Student: A histidine on one helix of our target, a bacterial HTH arsR-type domain-containing protein, sits among aromatic side chains from an antibody Fv.

The target is: MSQTTVKLMQECAPVFNLLQDHRRLEILNILFDHPDLSVSELAASLELSRPAVSHHLKLMLDHQLVRVEQRGKERYYTVNLSPSLELLRRLVASLEKDIS

The starting Fv, our first baseline, is: VH: QVQLVQSGAEVKKPGASVKVSCKASGYTFTDDGIEWVRQAPRQGLEWMGEIILYNDLTRLNQKFKDRVTMTRDTSTSTVYMELSSLRSEDTAVYYCARGDERIVGDYWGQGTLVTVSS VL: DIVMTQTPLSLSVTPGQPASISCRSSQSVEDSFGYTYLYWYLHKPGQPPQLLIYEASNRFSGVPDRFSGSGSGTDFTLKISRVEAEDVGVYYCMQRLRIPFTFGGGTKVEIK

The predicted pose of the binder on its target:
């Protein structure tokens, strides 16, 4: 296995860890179906406390799975998968090269 | 100083509706949410739902979903809770309470007794 | 719904002595980040409920330091190090992780 592949696996690992959580997957699924949503709206859909949902969103934001915009008193979130998708494309390409 | 002042006691017959008001003062009304908690005689506290005042979003205890409506009037800084199709087991003291995301029930209304009897 | 079970149902305490109230939830009221969505309220006769403890262990502003909360997961405790006459009332725990938010059945504290 090349060092390039090892580094790409290390960069992808946090993304996979985040997506293991069913609530974070559900947040992404909801955000795919809606242009953007506030913390209040996401918490209502998940029937969870707003702080619990905010903690998930902060972790997803820190790893670039979502982006955020402040509008008045609320933060609104949208899906931001392009960075993770590009990383996954690079991993697949590197693995394909290694096994060829 | 923060105050939540509720409407007065009510006596209702089964099948009627009641609308309890909760008037807020001493803070910016739309900064926080208001939730409703009730206590039937010789019973514990029961959460009924909440309204988030800056976006008018409500979250309701499913037990009451089809019978309870929560609304706001920002011009009078007042929240309303309406409970319909009243039954004798709805006899209780109804409280409104203020709170943000982490600290809930820092201020409470004085309570409104609703009595349902034939 | 998350069921909250309090023990004991009532306490009769000599003034100046400690009291301890247990609250157990039917499922964890912690999130995966270690935050705990457990609250304690006191309902004194003739008054609305009042907040004592938020997030299991944080005293609300103005609450005397003789009140302390502890616990994690499903098991929580409220302690009063020295009970005073003004502490009489019914103590409730409440979970606020999942809708509907639910209270325990209450623990009545009286003075002997």
């Amino acid at each position: 296995m090349s060092q390039t592949t090892v580094k790409l696996m290390q960069e992808c690992a946090p993304v996979f860890n985040l997506l293991q959580d069913h609530r974070r997957l559900e947040i992404l699924n909801i955000l795919f179906d809606h242009p953007d949503l506030s913390v209040s709206e996401l918490a209502a859909s998940l029937e969870l406390s707003r702080p619990a949902v905010s903690h998930h969103l902060k972790l997803m934001l820190d790893h670039q799975l979502v982006r955020v915009e402040q509008r008045g008193k609320e933060r609104y979130y949208t899906v931001n998968l392009s960075p993770s998708l590009e990383l996954l494309r690079r991993l697949v390409a590197s693995l394909e090269k290694d096994i060829s | 100083q923060v105050q939540l002042v509720q409407s007065g006691a009510e006596v209702k017959k089964p099948g009627a509706s009641v609308k309890v008001s909760c008037k807020a003062s001493g803070y910016t009304f739309t900064d926080d949410g208001i939730e409703w908690v009730r206590q039937a005689p010789r019973q514990g506290l029961e959460w009924m739902g909440e309204i988030i005042l800056y976006n008018d979003l409500t979250r309701l205890n499913q037990k009451f979903k089809d019978r309870v409506t929560m609304t706001r009037d920002t011009s009078t800084s007042t929240v309303y809770m309406e409970l319909s199709s009243l039954r004798s087991e709805d006899t209780a003291v109804y409280y409104c309470a203020r709170g943000d995301e982490r600290i809930v029930g820092d201020y409470w209304g004085q309570g409104t007794l609703v009595t349902v009897s034939s | 719904d998350i069921v909250m079970t309090q023990t004991p149902l009532s306490l009769s305490v000599t003034p100046g002595q400690p009291a301890s109230i247990s609250c157990r939830s039917s499922q964890s009221v912690e999130d995966s980040f270690g935050y705990t969505y457990l609250y304690w309220y006191l309902h004194k006769p003739g008054q609305p409920p009042q907040l004592l403890i938020y997030e299991a262990s944080n005293r609300f502003s103005g609450v005397p330091d003789r009140f302390s909360g502890s616990g994690s997961g499903t098991d929580f405790t409220l302690k009063i190090s020295r009970v005073e006459a003004e502490d009489v009332g019914v103590y409730y725990c409440m979970q606020r992780l999942r809708i509907p938010f639910t209270f325990g059945g209450g623990t009545k504290v009286e003075i002997k």

Tutor: Every structure and binding effect we discuss is predicted, not measured. Numbering runs sequentially along each chain, without an antibody scheme.

Student: Light-chain Tyr35 rests against that histidine, target His55. Is binding diminished by changing tyrosine 35 to leucine?

Tutor: Yes, predicted binding falls sharply. No reliable arrangement of the complex emerges, but leucine may be a poor substitute for a flat ring against histidine.

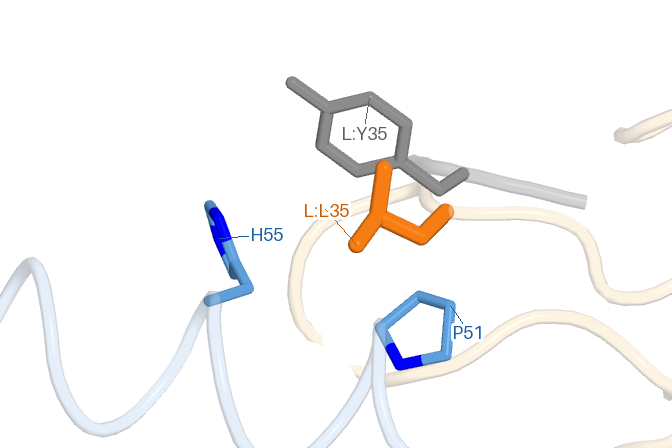
Light-chain tyrosine 35 to leucine near target Pro51 and His55, with the old side chain gray, the new one orange and target residues blue. Only one of the repeated predictions is pictured each time, with dashes for its possible hydrogen bonds; the discussion ignores those that don't recur across predictions.

Student: Light-chain Arg98 contacts target Leu48 and lies near the similarly charged target Arg23. Would arginine 98 to lysine be preferred over the baseline?

Tutor: No, the baseline is predicted to bind far better. The variant's placement is uncertain. Lysine keeps the positive charge, so it may keep any repulsion while packing less broadly.

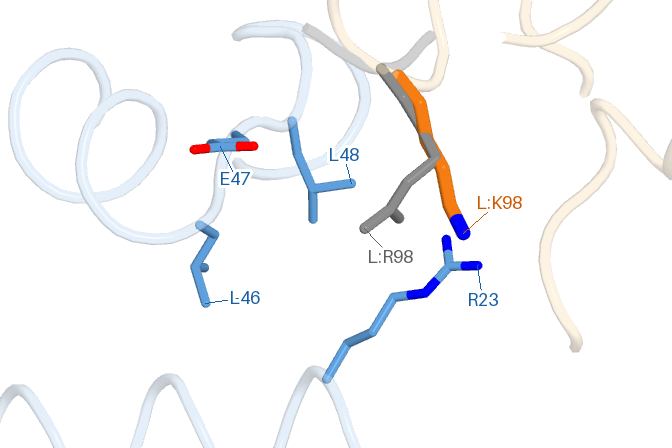
Light-chain arginine 98 to lysine, with target Arg23, Glu47 and Leu48.

Student: Light-chain Ser32 only grazes target Asp21 and His56. Would you expect serine 32 to asparagine to help?

Tutor: No, it should hinder engagement greatly. There is no dependable model of the complex, and such faint original contacts don't explain the loss.

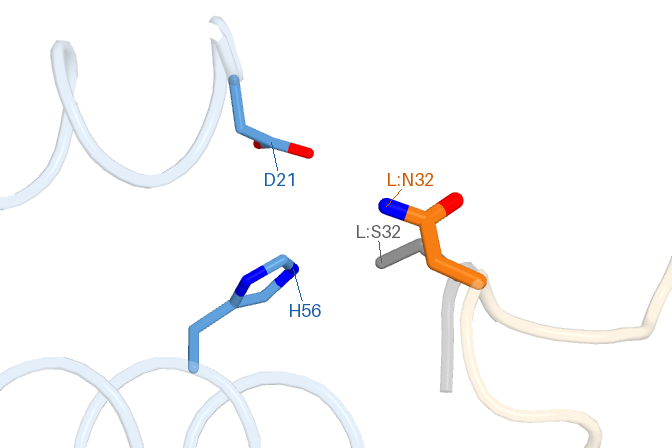
Light-chain serine 32 to asparagine, overlaid on the baseline pose near target Asp21 and His56.

Student: Heavy-chain Asp31 lies against target Lys73 in a salt bridge. Is binding diminished with aspartate 31 to tyrosine?

Tutor: Yes, it is predicted to weaken. The new contacts are uncertain, but a neutral ring cannot replace the charge pairing, which is the likely cost.

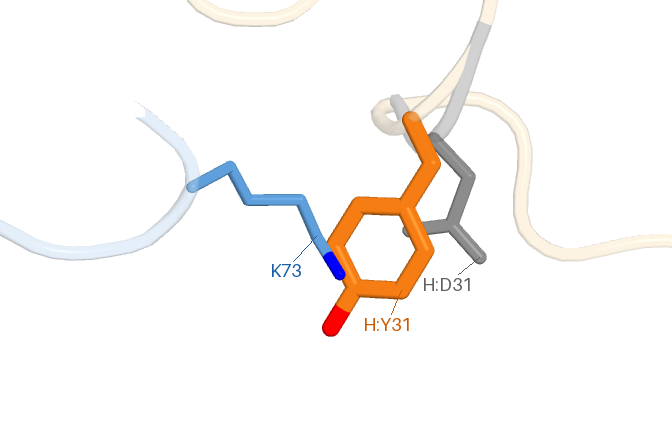
Heavy-chain aspartate 31 to tyrosine, overlaid on the baseline pose beside target Lys73.

Student: Heavy-chain Tyr54 leans on target Lys73 and Glu74, hydrogen bonding to the latter. Would tyrosine 54 to serine be preferred?

Tutor: No, the baseline is expected to bind better. The variant cannot be placed reliably. Serine retains a hydroxyl but probably lacks the reach and surface of the ring.

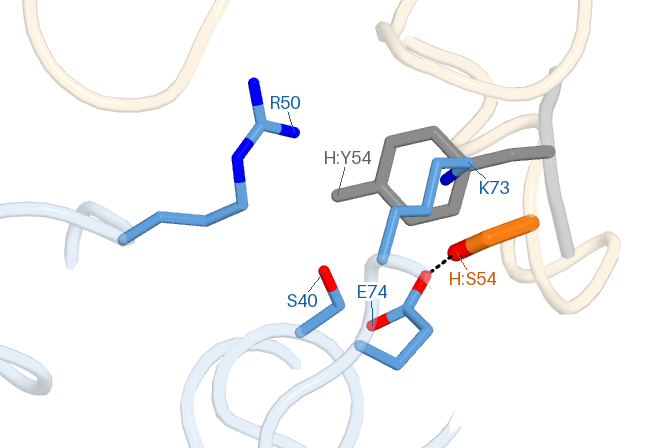
Heavy-chain tyrosine 54 to serine, with target Arg50, Lys73 and Glu74.

Student: Light-chain Arg96 brushes target Ser49, and light-chain Leu97 hydrogen bonds to it, backbone to backbone. Would arginine 96 to lysine plus leucine 97 to histidine help?

Tutor: No, together they should hinder engagement severely. No clear docking emerges. They might distort the loop that presents this backbone, though neither change can be blamed alone.

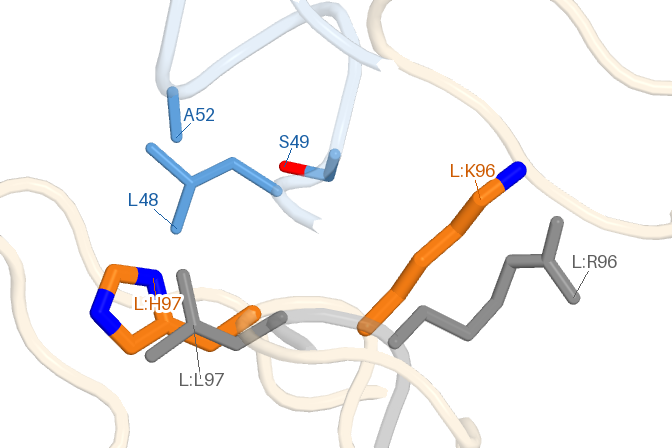
Light-chain arginine 96 to lysine and leucine 97 to histidine, with target Leu48, Ser49 and Ala52.

Student: Back at light-chain Tyr35, against target His55, is binding diminished by tyrosine 35 to phenylalanine?

Tutor: Yes, greatly, in the prediction, and the geometry is unresolved. So a ring alone is insufficient. Both leucine and phenylalanine lack the hydroxyl, suggesting that it matters, although the starting contacts don't show why.

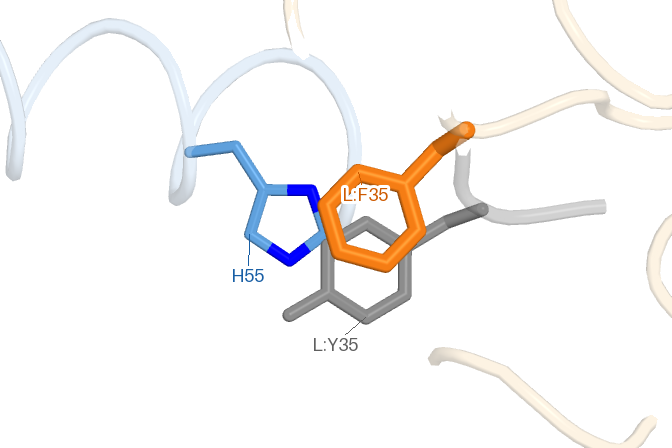
Light-chain tyrosine 35 to phenylalanine beside target His55.

Student: Light-chain Phe33 covers target His55, His56 and Leu59, while heavy-chain Tyr54 meets target Lys73 and Glu74. Would phenylalanine 33 to asparagine with tyrosine 54 to aspartate be preferred?

Tutor: Yes, this variant is predicted to bind better and becomes the baseline. Light-chain Asn33 contacts both histidines and hydrogen bonds to the backbone of target Ala52. Heavy-chain Asp54 sits against target Glu74, a like charge.

Elsewhere, heavy-chain Leu57 and Val104 gain contacts with target Glu41 and Pro51, respectively, and light-chain Asp31 with target Arg23. Heavy-chain Asp31 loses its salt bridge, and heavy-chain Asn55 its hydrogen bond to target Glu74. A smaller residue at light-chain 33 may outweigh those costs, but this pair cannot separate the effects.

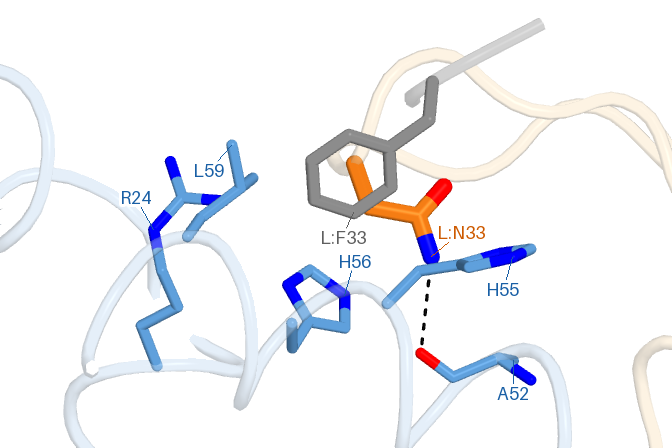
Light-chain phenylalanine 33 to asparagine, with target Ala52, His55, His56 and Leu59.

Student: Given those contacts with target Ala52 and the histidines, would you expect light-chain asparagine 33 to leucine to help?

Tutor: Yes, it should help, and it joins the baseline. Leucine gives up the hydrogen bond but still meets both histidines, so a compact nonpolar group may suit them. Heavy-chain Asp31 recovers its salt bridge to target Lys73, which heavy-chain Asp54 now touches too. Heavy-chain Glu101 replaces Val104 against target Pro51, while light-chain Asp31 loses its packing and salt bridge with target Arg23.

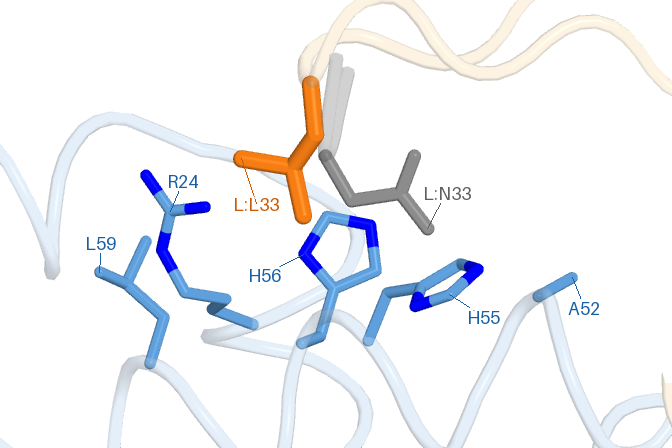
Light-chain asparagine 33 to leucine, with target Ala52, His55, His56 and Leu59.

Student: Heavy-chain Glu101 lies along target Arg50 and Pro51. Is binding diminished with glutamate 101 to glycine?

Tutor: Yes, computed binding is weaker. Glycine hardly reaches Pro51. Heavy-chain Asp100 now forms a salt bridge with target Arg50, and heavy-chain Arg102 meets target Pro51, but these apparently don't make up for the missing side chain or a looser loop.

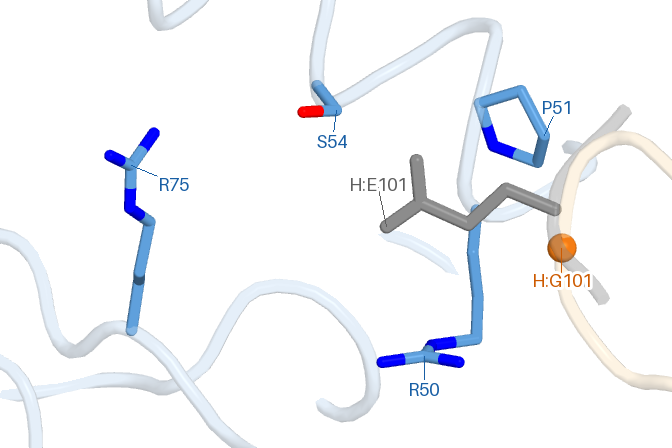
Heavy-chain glutamate 101 to glycine, with target Arg50 and Pro51.

Student: Heavy-chain Arg59 contacts target Ala43 and Ala44 and hydrogen bonds to the target backbone at Ala43 and Leu48. Would arginine 59 to tryptophan be preferred?

Tutor: No, the baseline is predicted to bind far better. Tryptophan touches target Ser40, Ala43, Ala44 and Arg50, and heavy-chain Glu50 gains a salt bridge to that arginine. However, the backbone hydrogen bonds disappear, and they are probably worth more than the added packing.

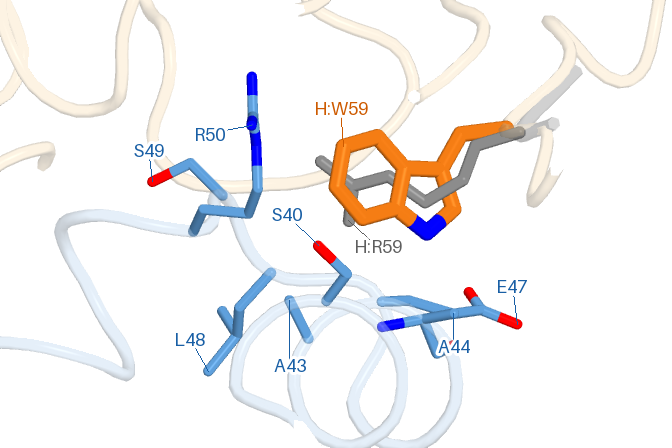
Heavy-chain arginine 59 to tryptophan, with target Ser40, Ala43, Ala44, Leu48 and Arg50.

Student: Light-chain Tyr37 sits against target Pro51 and Ala52. Would tyrosine 37 to tryptophan help?

Tutor: No, it should hinder engagement greatly. The modelled placement is unreliable, but the wider ring may not fit against the start of this helix.

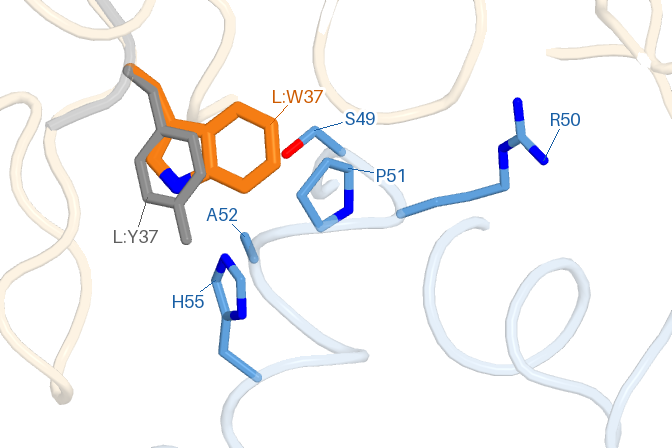
Light-chain tyrosine 37 to tryptophan, overlaid on the baseline pose near target Pro51, Ala52 and His55.

Student: Light-chain Leu33 contacts target His55 and His56. Is binding diminished with leucine 33 to tyrosine?

Tutor: Yes, predicted binding drops steeply, leaving no trustworthy view of the contacts. Since phenylalanine also appears less suitable here, aromatic bulk is a plausible problem.

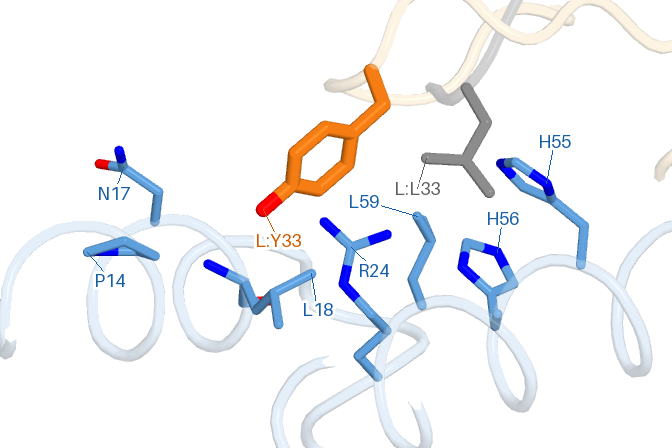
Light-chain leucine 33 to tyrosine, with target Arg24, His55, His56 and Leu59.

Student: In this baseline, heavy-chain Asn55 only skims target Ser38, Ser40 and Glu74. Would asparagine 55 to histidine be preferred?

Tutor: No, the baseline is expected to bind far better. The histidine rests on target Glu74, while heavy-chain Asp54 loses its packing against target Lys73. The ring may displace the loop, though these contacts hardly explain so large a loss.

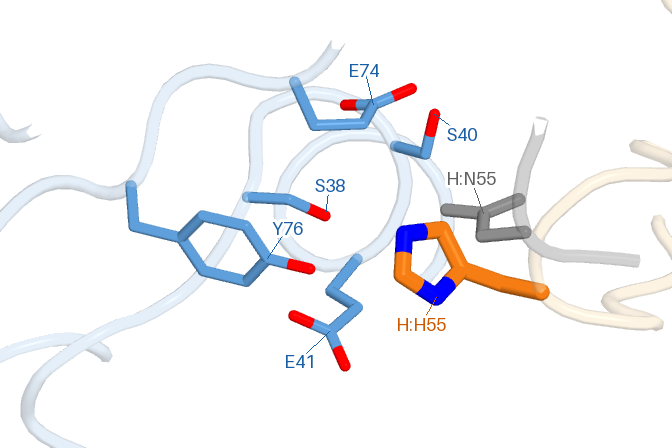
Heavy-chain asparagine 55 to histidine, with target Ser38, Ser40 and Glu74.

Student: Heavy-chain Asp54 touches target Lys73 and hydrogen bonds to its backbone, close to target Glu74. Would you expect aspartate 54 to tyrosine to help?

Tutor: Yes, it should help, and the change is kept. The restored tyrosine lies across target Lys73 and Glu74 and hydrogen bonds to target Arg50. It likely relieves repulsion between the acids while adding packing surface.

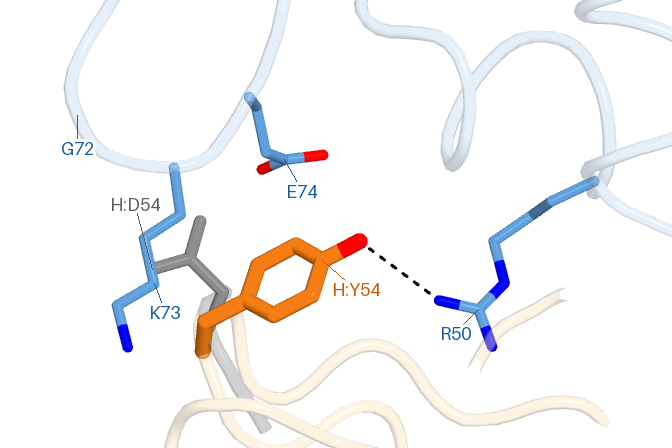
Heavy-chain aspartate 54 to tyrosine, with target Arg50, Lys73 and Glu74.

Student: Which design comes out best overall?

Tutor: That latest baseline: VH: QVQLVQSGAEVKKPGASVKVSCKASGYTFTDDGIEWVRQAPRQGLEWMGEIILYNDLTRLNQKFKDRVTMTRDTSTSTVYMELSSLRSEDTAVYYCARGDERIVGDYWGQGTLVTVSS VL: DIVMTQTPLSLSVTPGQPASISCRSSQSVEDSLGYTYLYWYLHKPGQPPQLLIYEASNRFSGVPDRFSGSGSGTDFTLKISRVEAEDVGVYYCMQRLRIPFTFGGGTKVEIK

It is predicted to bind far better than the start, with moderate confidence in its interface. The only net difference is light-chain phenylalanine 33 to leucine, so that change accounts for the overall gain.

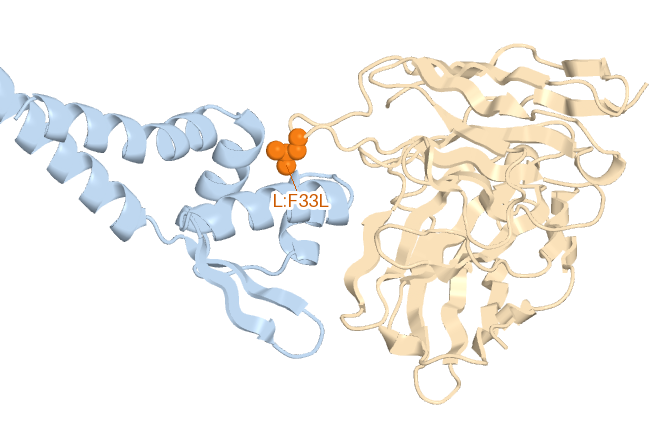
The final complex, with the target pale blue, the binder pale orange and the side chain that differs from the start, light-chain Leu33, as orange spheres.

Student: What does this target want from a binder?

Tutor: Around target His55 and His56, the predictions favor a compact nonpolar leucine at light-chain 33. They also favor tyrosines at light-chain 35 and 37, both meeting His55, with Tyr37 covering target Pro51 and Ala52 as well. The target loop from Glu47 to Ser49 takes hydrogen bonds from the backbone of light-chain Arg96, Leu97 and Ile99, with light-chain Arg98 packed alongside.

On the heavy-chain side, they favor an acid at 31 for target Lys73, tyrosine at 54 across target Lys73 and Glu74, and a small polar asparagine at 55 for target Ser40 and Glu74. Heavy-chain Arg59 supplies hydrogen bonds to the target backbone, and heavy-chain Glu101 has the reach for target Arg50 and Pro51.

They argue against aromatic rings at light-chain 33 or heavy-chain 31, 55 and 59, a larger ring at light-chain 37, and short side chains at heavy-chain 54 and 101. Even mild-looking changes at light-chain 32, 35 and 98 carry large predicted costs.